# Shaping a minibinder against a MurT domain protein

Target sequence: MSGVDEVAGRYRTVQLGDHSVRMLLAKNPAGWQEALSMVDKHADGVVIAVNGQVPDGEDLSWLWDVRFEHFEETSVVAAGERGTDLAVRLGYAGVEHTLVHDTVRAIESCPPGHVEVVANYTAFLQLNRRIP

Starting binder sequence: PPSGRFDVEEAARYAARFDPRIARRLREGFARGDFELVAAHLSYLVYLADRRSPEAGRIARQYLRLIRRYAAEVRQ

Modelled complex:
Amino acid sequence: MSGVDEVAGRYRTVQLGDHSVRMLLAKNPAGWQEALSMVDKHADGVVIAVNGQVPDGEDLSWLWDVRFEHFEETSVVAAGERGTDLAVRLGYAGVEHTLVHDTVRAIESCPPGHVEVVANYTAFLQLNRRIP
Amino acid sequence: PPSGRFDVEEAARYAARFDPRIARRLREGFARGDFELVAAHLSYLVYLADRRSPEAGRIARQYLRLIRRYAAEVRQ
Repeated sequence: MSGVDEVAGRYRTVQLGDHSVRMLLAKNPAGWQEALSMVDKHADGVVIAVNGQVPDGEDLSWLWDVRFEHFEETSVVAAGERGTDLAVRLGYAGVEHTLVHDTVRAIESCPPGHVEVVANYTAFLQLNRRIP
Repeated sequence: PPSGRFDVEEAARYAARFDPRIARRLREGFARGDFELVAAHLSYLVYLADRRSPEAGRIARQYLRLIRRYAAEVRQ
């Protein structure tokens, strides 16, 4: 199997400049809850990245069913092609965040150190192709 | 709507029936010309409206379609 498909708990860790990045795949509401629960609470940043080529606002219902944890000491960045929708969701959840659509730049905008990336499948693949 | 054009006050009044924060955000986003943001808030309205009834969901989607058309017209 290629390394990232349906495997729960599969992580990819890579160094990107001053950031040690751990990438977590989330595919559905249960997968998002699981991935978010695995986020290192001592991380310097969390990037949540959502891509989607289908311009269908109705298909984002999974965003509204996911409970986003409040990360008190961690920078949260909404990213991806659908980053605006995600930022809106985080806003209604009361989660402080910034919006940086380019996921690599989103990672770079975090404080130096450990960055957790939680991404849907297409965002995960796109990021995977752009980093070593 | 009979005009076939997005009316932010009409949409905001409808949205307020579900969550007044949406109404405020629709007005703010539209005033700034940030139609992507307006559409994103309307997507949340669709979510809430679907939970209330199929008819409410249909109406919310109509507003979402109207803002997308409006944005395309403004772009040329």

The target is the lipid II isoglutaminyl synthase (glutamine-hydrolyzing) subunit MurT C-terminal domain-containing protein, possibly a single domain of it, and the design is a 76-residue minibinder. Every structure and outcome here comes from computation, and none has been measured at the bench.

The site combines a largely nonpolar surface, formed by target W64, V88 and Y92, with the polar target residues S61 and T84 and the target acids E58, D65 and D85. The binder lays helix 3 across it, while helix 2 reaches target Y92 and R61 of helix 4 forms a salt bridge with target E58.

Residues belong to the binder unless marked as the target's. Each candidate is made from, and compared with, the best design so far, called the reference.

## Helix 3 and its neighbours

Problem: Y44, in helix 3, rests against target W64 and Y92. Is Y44N good or bad for binding?

Solution: Bad, with a large predicted loss. The candidate has no reliable placement on the target. Asparagine is probably too short and polar to replace a ring that spans two aromatic side chains.

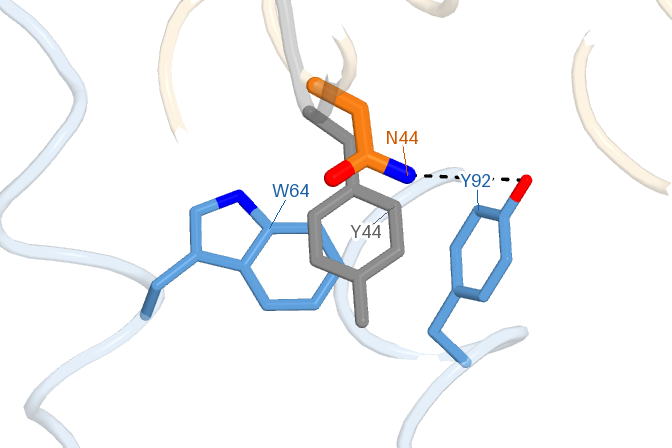
Y44N near target W64 and Y92, with the old side chain in gray, the new one in orange and target residues in blue. Only one of the repeated predictions is pictured each time, with dashes for its possible hydrogen bonds; some don't hold up in repeat predictions, and the text doesn't count them.

Problem: R25, in helix 2, grazes target Y92. Y47, in helix 3, lies against target S61 and W64 and hydrogen-bonds to target D65. True or false: R25I/Y47L changes binding very little?

Solution: False; predicted binding deteriorates sharply, and no dependable complex emerges. Leucine lacks both the ring and the hydroxyl of tyrosine, a plausible cause, though R25I may share the blame.

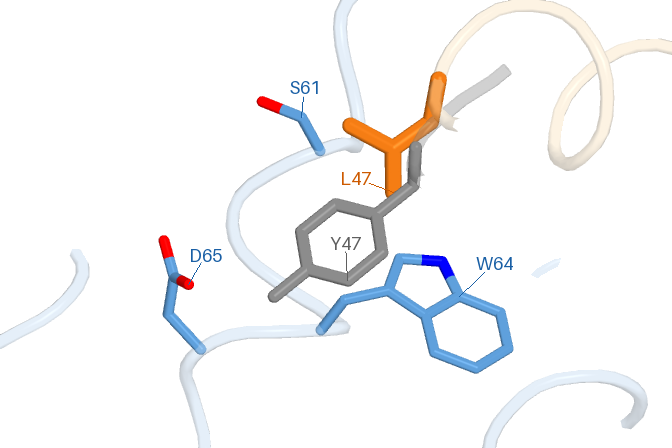
Y47L beside target S61, W64 and D65.

Problem: In helix 3, A40 sits against target T84, D85 and V88, while H41 contacts target V88 and Y92 and hydrogen-bonds to the latter. Should A40S/H41K be considered a gain-of-binding variant?

Solution: No, it is predicted to lose binding heavily, and its position becomes uncertain. Serine may bring a hydroxyl into a snug space, and flexible lysine may fail to mimic the histidine ring. The two effects cannot be separated.

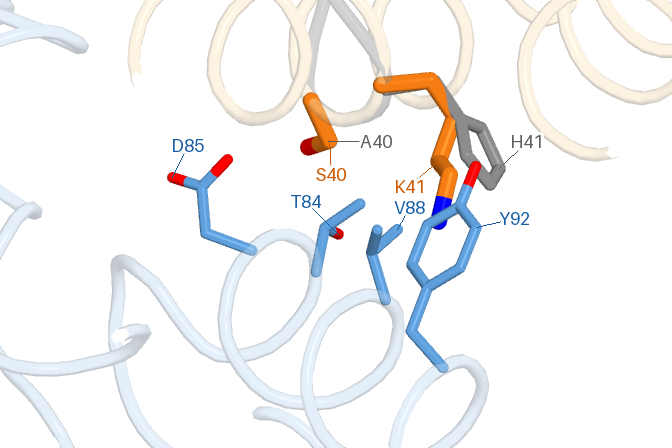
A40S/H41K laid onto the reference pose, with target T84, D85, V88 and Y92.

Problem: In helix 2, R21 leans on target Y92 and I22 just reaches it. L64, in helix 4, brushes target E58. Is R21N/I22A/L64M good or bad for binding?

Solution: Bad, according to the prediction, which settles on no clear pose. Shortening two side chains may uncover target Y92, although the methionine could also contribute.

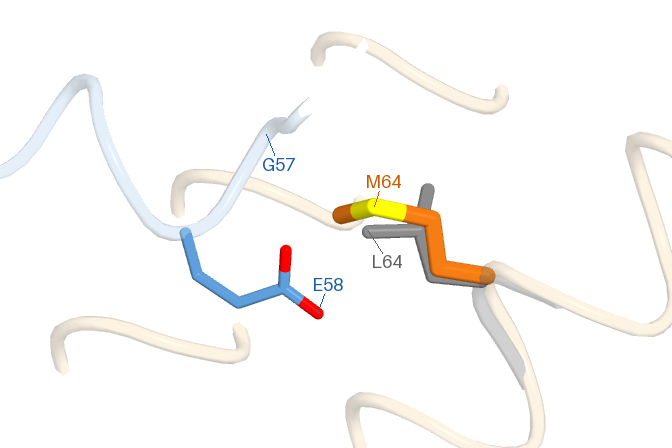
L64M laid onto the reference pose, near target G57 and E58.

Problem: Return to Y44 and its partners, target W64 and Y92. True or false: compared with the reference, Y44R changes binding very little?

Solution: False; modelled binding deteriorates, and the new contacts cannot be read with confidence. Arginine offers length and a flat end, but a charged group seems a poor substitute for the aromatic ring.

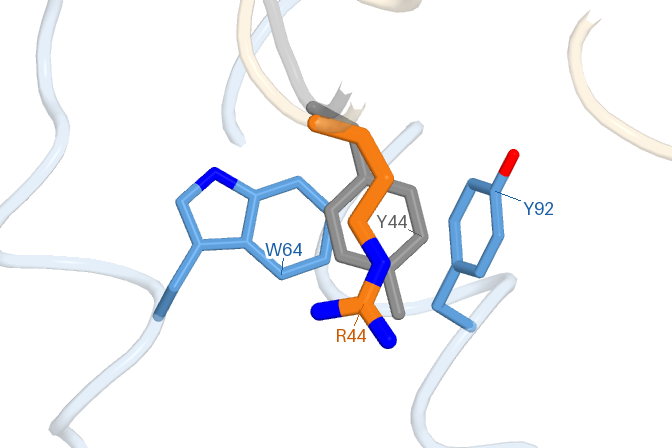
Y44R with target W64 and Y92.

Problem: R21 lies against target Y92. Does R21M count as a gain-of-binding variant?

Solution: No, it is expected to lose binding, and the binder has no secure placement. Methionine keeps a long chain, so the missing feature may be arginine's charged end, which can interact favorably with aromatic rings.

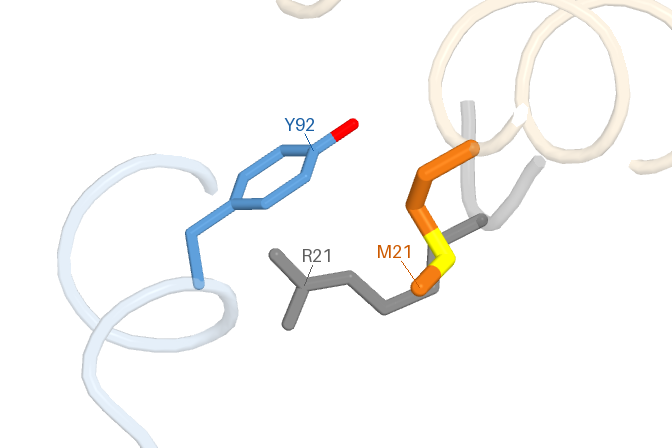
R21M next to target Y92.

## Around target T84 and W64

Problem: The methyl group of A40 nestles among target T84, D85 and V88. Good or bad for binding: A40N?

Solution: Bad; computed binding weakens, leaving no trustworthy pose. A larger, polar side chain probably holds helix 3 away from the surface.

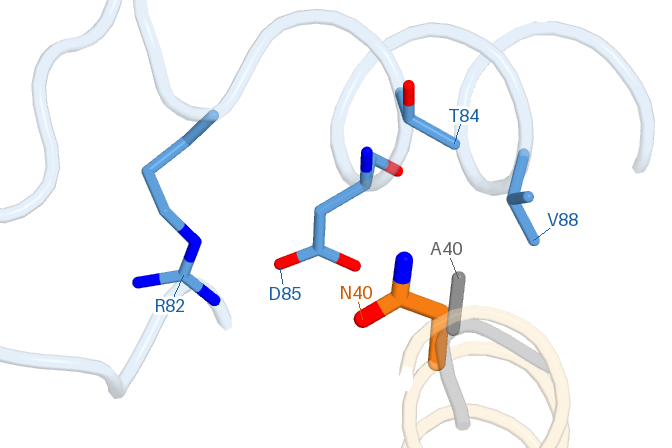
A40N among target R82, T84, D85 and V88.

Problem: R21 contacts target Y92, S43 in helix 3 skims target G57, W64 and D85, and Y44 spans target W64 and Y92. True or false: R21I/S43K/Y44I makes little difference to binding?

Solution: False; predicted binding falls steeply, and the arrangement is unresolved. Positions 21 and 44 have each proved sensitive alone, and a long lysine at 43 may add crowding.

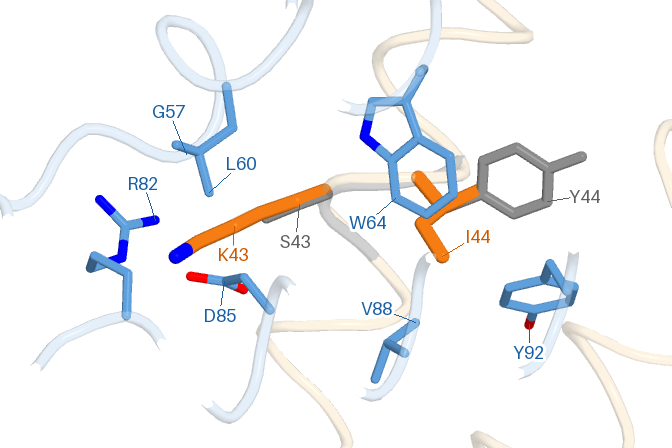
Y44I and S43K laid onto the reference pose, with target residues including G57, W64, D85 and Y92.

Problem: E36, in helix 3, touches target T84 and hydrogen-bonds to it. Should E36S be considered a gain-of-binding variant?

Solution: No, predicted binding is about the same, and the starting design remains the reference. Serine only grazes target T84. The lost hydrogen bond apparently contributes little, perhaps because water can replace it.

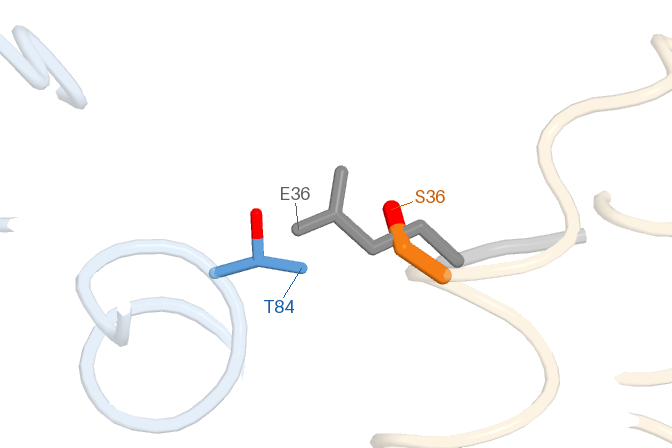
E36S beside target T84.

Problem: R21 meets target Y92, and A40 fits against target T84, D85 and V88. Is R21L/A40H good or bad for binding?

Solution: Bad, by a wide predicted margin, with no convincing pose. A ring may not fit where alanine does, and the arginine is gone too, so either change or both could be responsible.

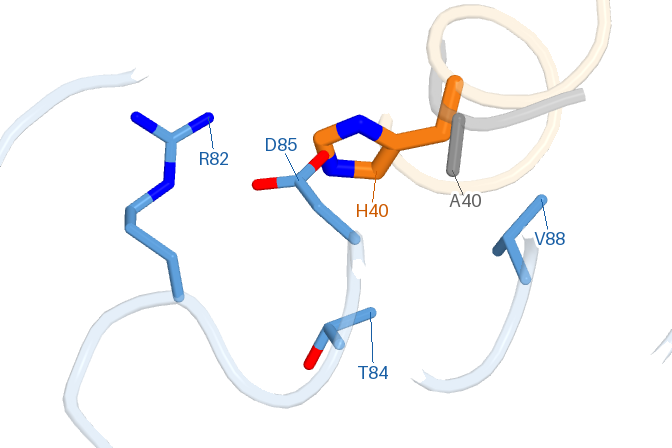
A40H among target R82, T84, D85 and V88.

Problem: G29, in helix 2, makes no lasting contact with the target, and L37, in helix 3, lightly touches target T84 and V88. True or false: G29N/L37H changes binding very little?

Solution: False; predicted binding improves, and both changes enter the reference. H37 now rests on target T84, while N29 still has no steady partner. Histidine may suit the partly polar threonine better than leucine does, but this pair alone cannot assign the credit.

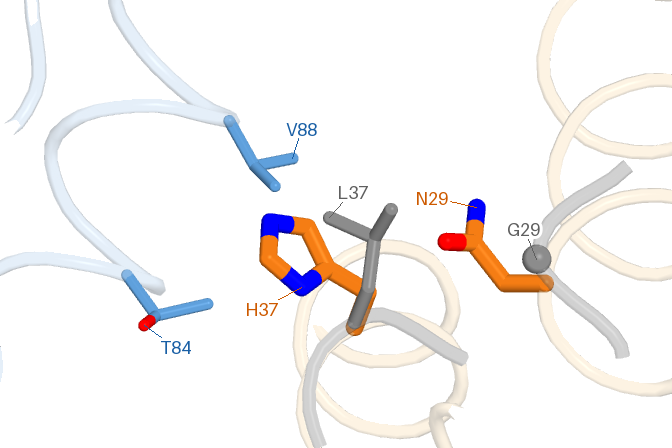
L37H and G29N, shown with target T84 and V88.

Problem: In the new reference, I22 lies against target Y92, E36 hydrogen-bonds to target T84, and Y44 contacts target W64 and Y92. Is I22V/E36L/Y44E a gain-of-binding variant?

Solution: No, it suffers a large predicted loss and cannot be placed reliably. Putting an acid against two aromatic rings is a likely cause, in line with the earlier replacements of Y44, though the other changes may add to it.

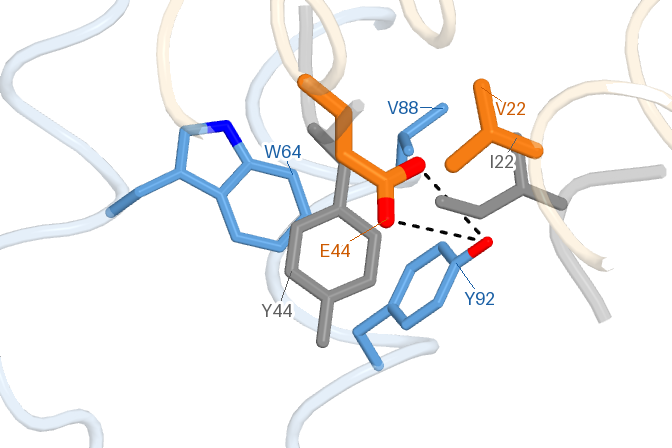
Y44E and I22V near target W64, V88 and Y92.

Problem: S43 now hydrogen-bonds to target W64. Good or bad for binding: S43G?

Solution: Good, with a large predicted gain, and G43 is carried forward. The hydrogen bond disappears and glycine scarcely meets target W64, so the contacts do not explain the gain. Removing the side chain may let helix 3 settle more comfortably beside the tryptophan, despite glycine's usual cost to a helix.

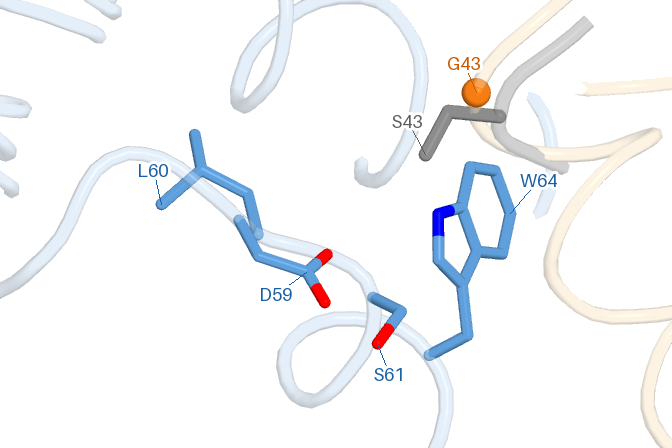
S43G beside target D59, L60, S61 and W64.

Problem: R21 rests on target Y92, A40 on target T84, D85 and V88, and R51 of helix 3 forms a salt bridge with target D65. True or false: R21G/A40K/R51F leaves binding nearly unchanged?

Solution: False; modelled binding deteriorates greatly, with no credible pose. Lysine might in principle pair with target D85, but every enlargement of A40 so far accompanies a loss, suggesting too little room. Removing the two arginines may also hurt.

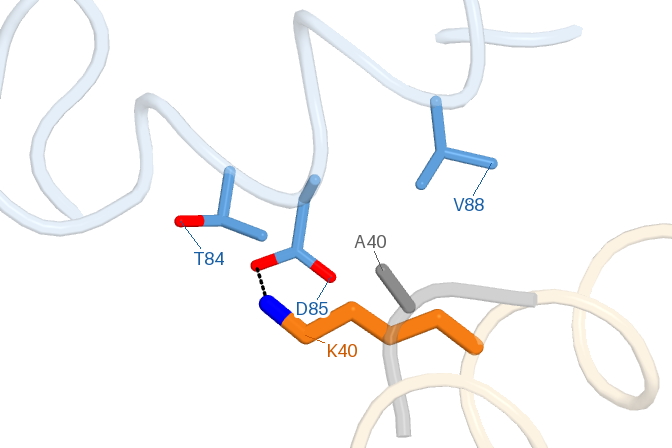
A40K with target T84, D85 and V88.

## The flanks of the interface

Problem: Y44 contacts target W64 and Y92, while R68, in helix 4, sits near the like charge of target R82. Should Y44H/R68H be considered a gain-of-binding variant?

Solution: No, it loses binding in the prediction. H44 still reaches both rings, H68 has no steady contact, and H41 loses its packing and hydrogen bond with target Y92. Any relief of repulsion seems outweighed, possibly because the smaller ring at 44 unsettles its neighbours, though neither change is tested alone.

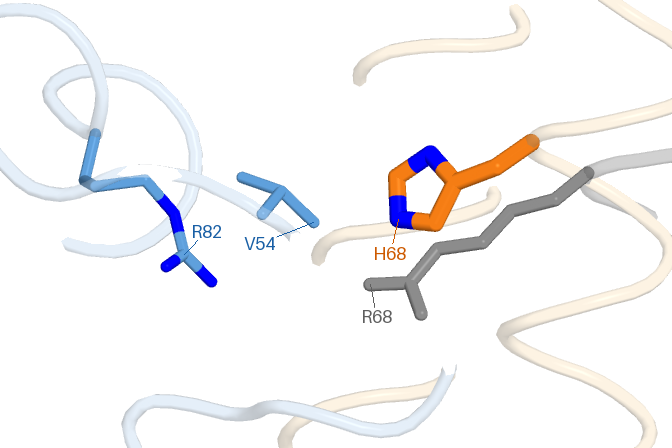
R68H near target V54 and R82.

Problem: R25 just brushes target Y92, and neither D50 in helix 3 nor I67 in helix 4 touches the target consistently. Is R25H/D50P/I67N good or bad for binding?

Solution: Good; predicted binding improves, and all three changes join the reference. H25 now lies against target Y92, while P50 and N67 make no steady contact. The meeting of two rings is an appealing explanation, but the other changes could act indirectly, particularly proline, which tends to bend or end a helix.

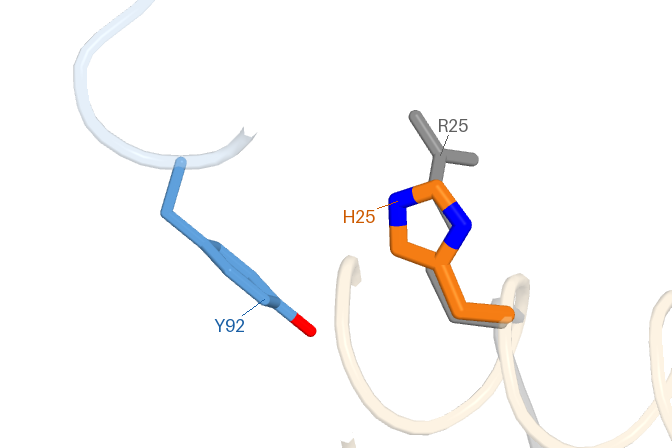
R25H next to target Y92.

Problem: In this reference, I22 makes only glancing contact with target Y92. True or false: I22E changes binding very little?

Solution: False; predicted binding deteriorates severely. E22 gains a hydrogen bond to target Y92, but H25 and H41 both lose their packing on that ring, and H41 its hydrogen bond as well. The glutamate seems to disrupt an arrangement worth more than the bond it adds.

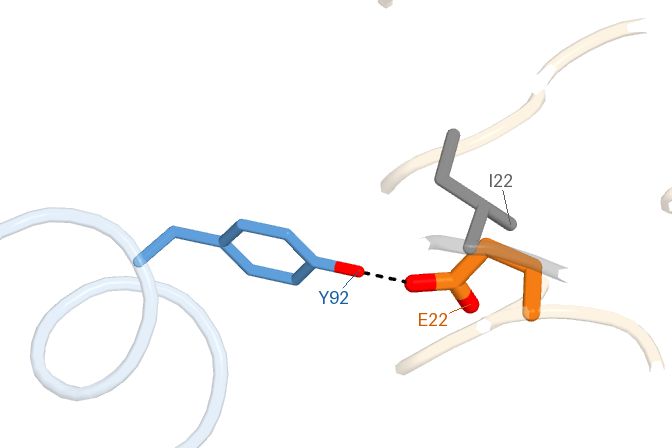
I22E beside target Y92.

Problem: I22 grazes target Y92. L64 and R68 now both lie against target D56, and R68 hydrogen-bonds to the backbone of target P55. Does I22F/L64K/R68Y qualify as a gain-of-binding variant?

Solution: No, computed binding is far weaker, and the binder shifts. F22 rests on target Y92, but K64 loses steady contact, Y68 only skims target D56, and Y47 no longer packs against target D65. Helix 4 probably loses its hold on the loop, although the bulk of F22 may also drive the shift.

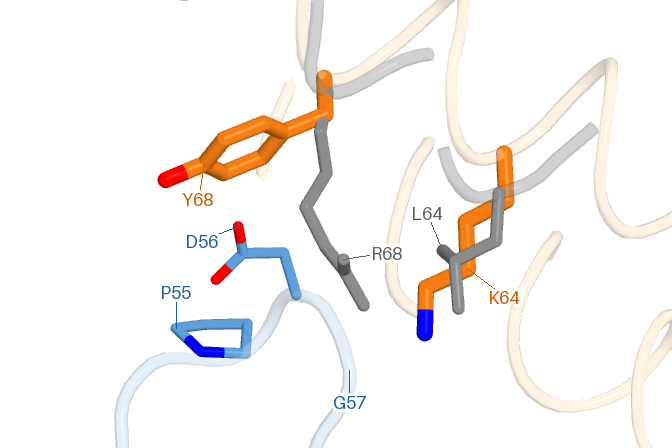
R68Y and L64K near target P55, D56 and G57.

Problem: H37 sits against target T84. Is H37L, which restores the starting residue, good or bad for binding?

Solution: Bad; predicted binding drops, so H37 stays. Leucine also contacts target T84, but A40 no longer does. This single change shows that histidine matters in the current design, perhaps by seating helix 3, and supports a role for it in the earlier G29N/L37H gain.

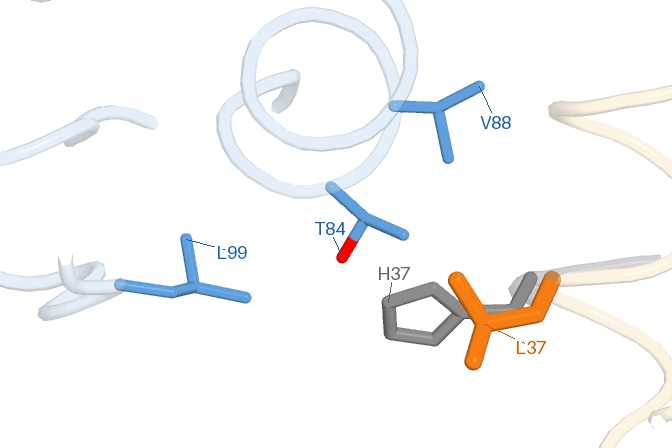
H37L with target T84, V88 and L99.

## The whole interface

The best design overall carries R25H/G29N/L37H/S43G/D50P/I67N. It is predicted to bind far better than the starting design, and its interface is modelled with confidence.

Final binder sequence: PPSGRFDVEEAARYAARFDPRIARHLRENFARGDFEHVAAHLGYLVYLAPRRSPEAGRIARQYLRLNRRYAAEVRQ

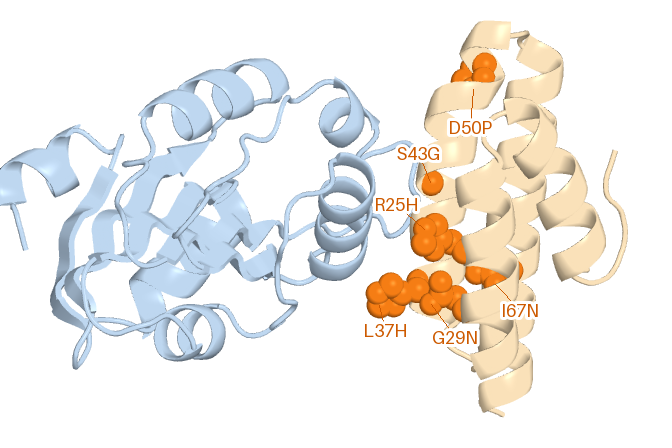
The final complex, with the target in pale blue, the binder in pale orange and side chains that differ from the start as orange spheres.

What does this target want from a binder? The predictions favor a helix 3 that combines very small residues with rings. The small ones are alanine at 40, against target T84, D85 and V88, and glycine at 43, beside target W64. The rings are H37 on target T84, H41 on target V88 and Y92, Y44 across target W64 and Y92, and Y47 on target S61, W64 and D65. Single changes support positions 37, 40, 43 and 44, whereas the case for 41 and 47 rests on contacts and combined changes.

On the flanks, the predictions favor arginine at 21 and isoleucine at 22 near target Y92 and, less certainly, histidine at 25. In helix 4, R61 pairs with target E58, though it is never varied, and L64 and R68 meet the loop at target P55 and D56. Position 36 appears more forgiving, since it accepts serine.

The predictions argue against enlarging A40, replacing Y44 with a smaller or charged residue, and placing an acid at 22. They also favor overall fit above any one hydrogen bond: the large gain at 43 gives one up, while the large loss with glutamate at 22 comes despite a new one.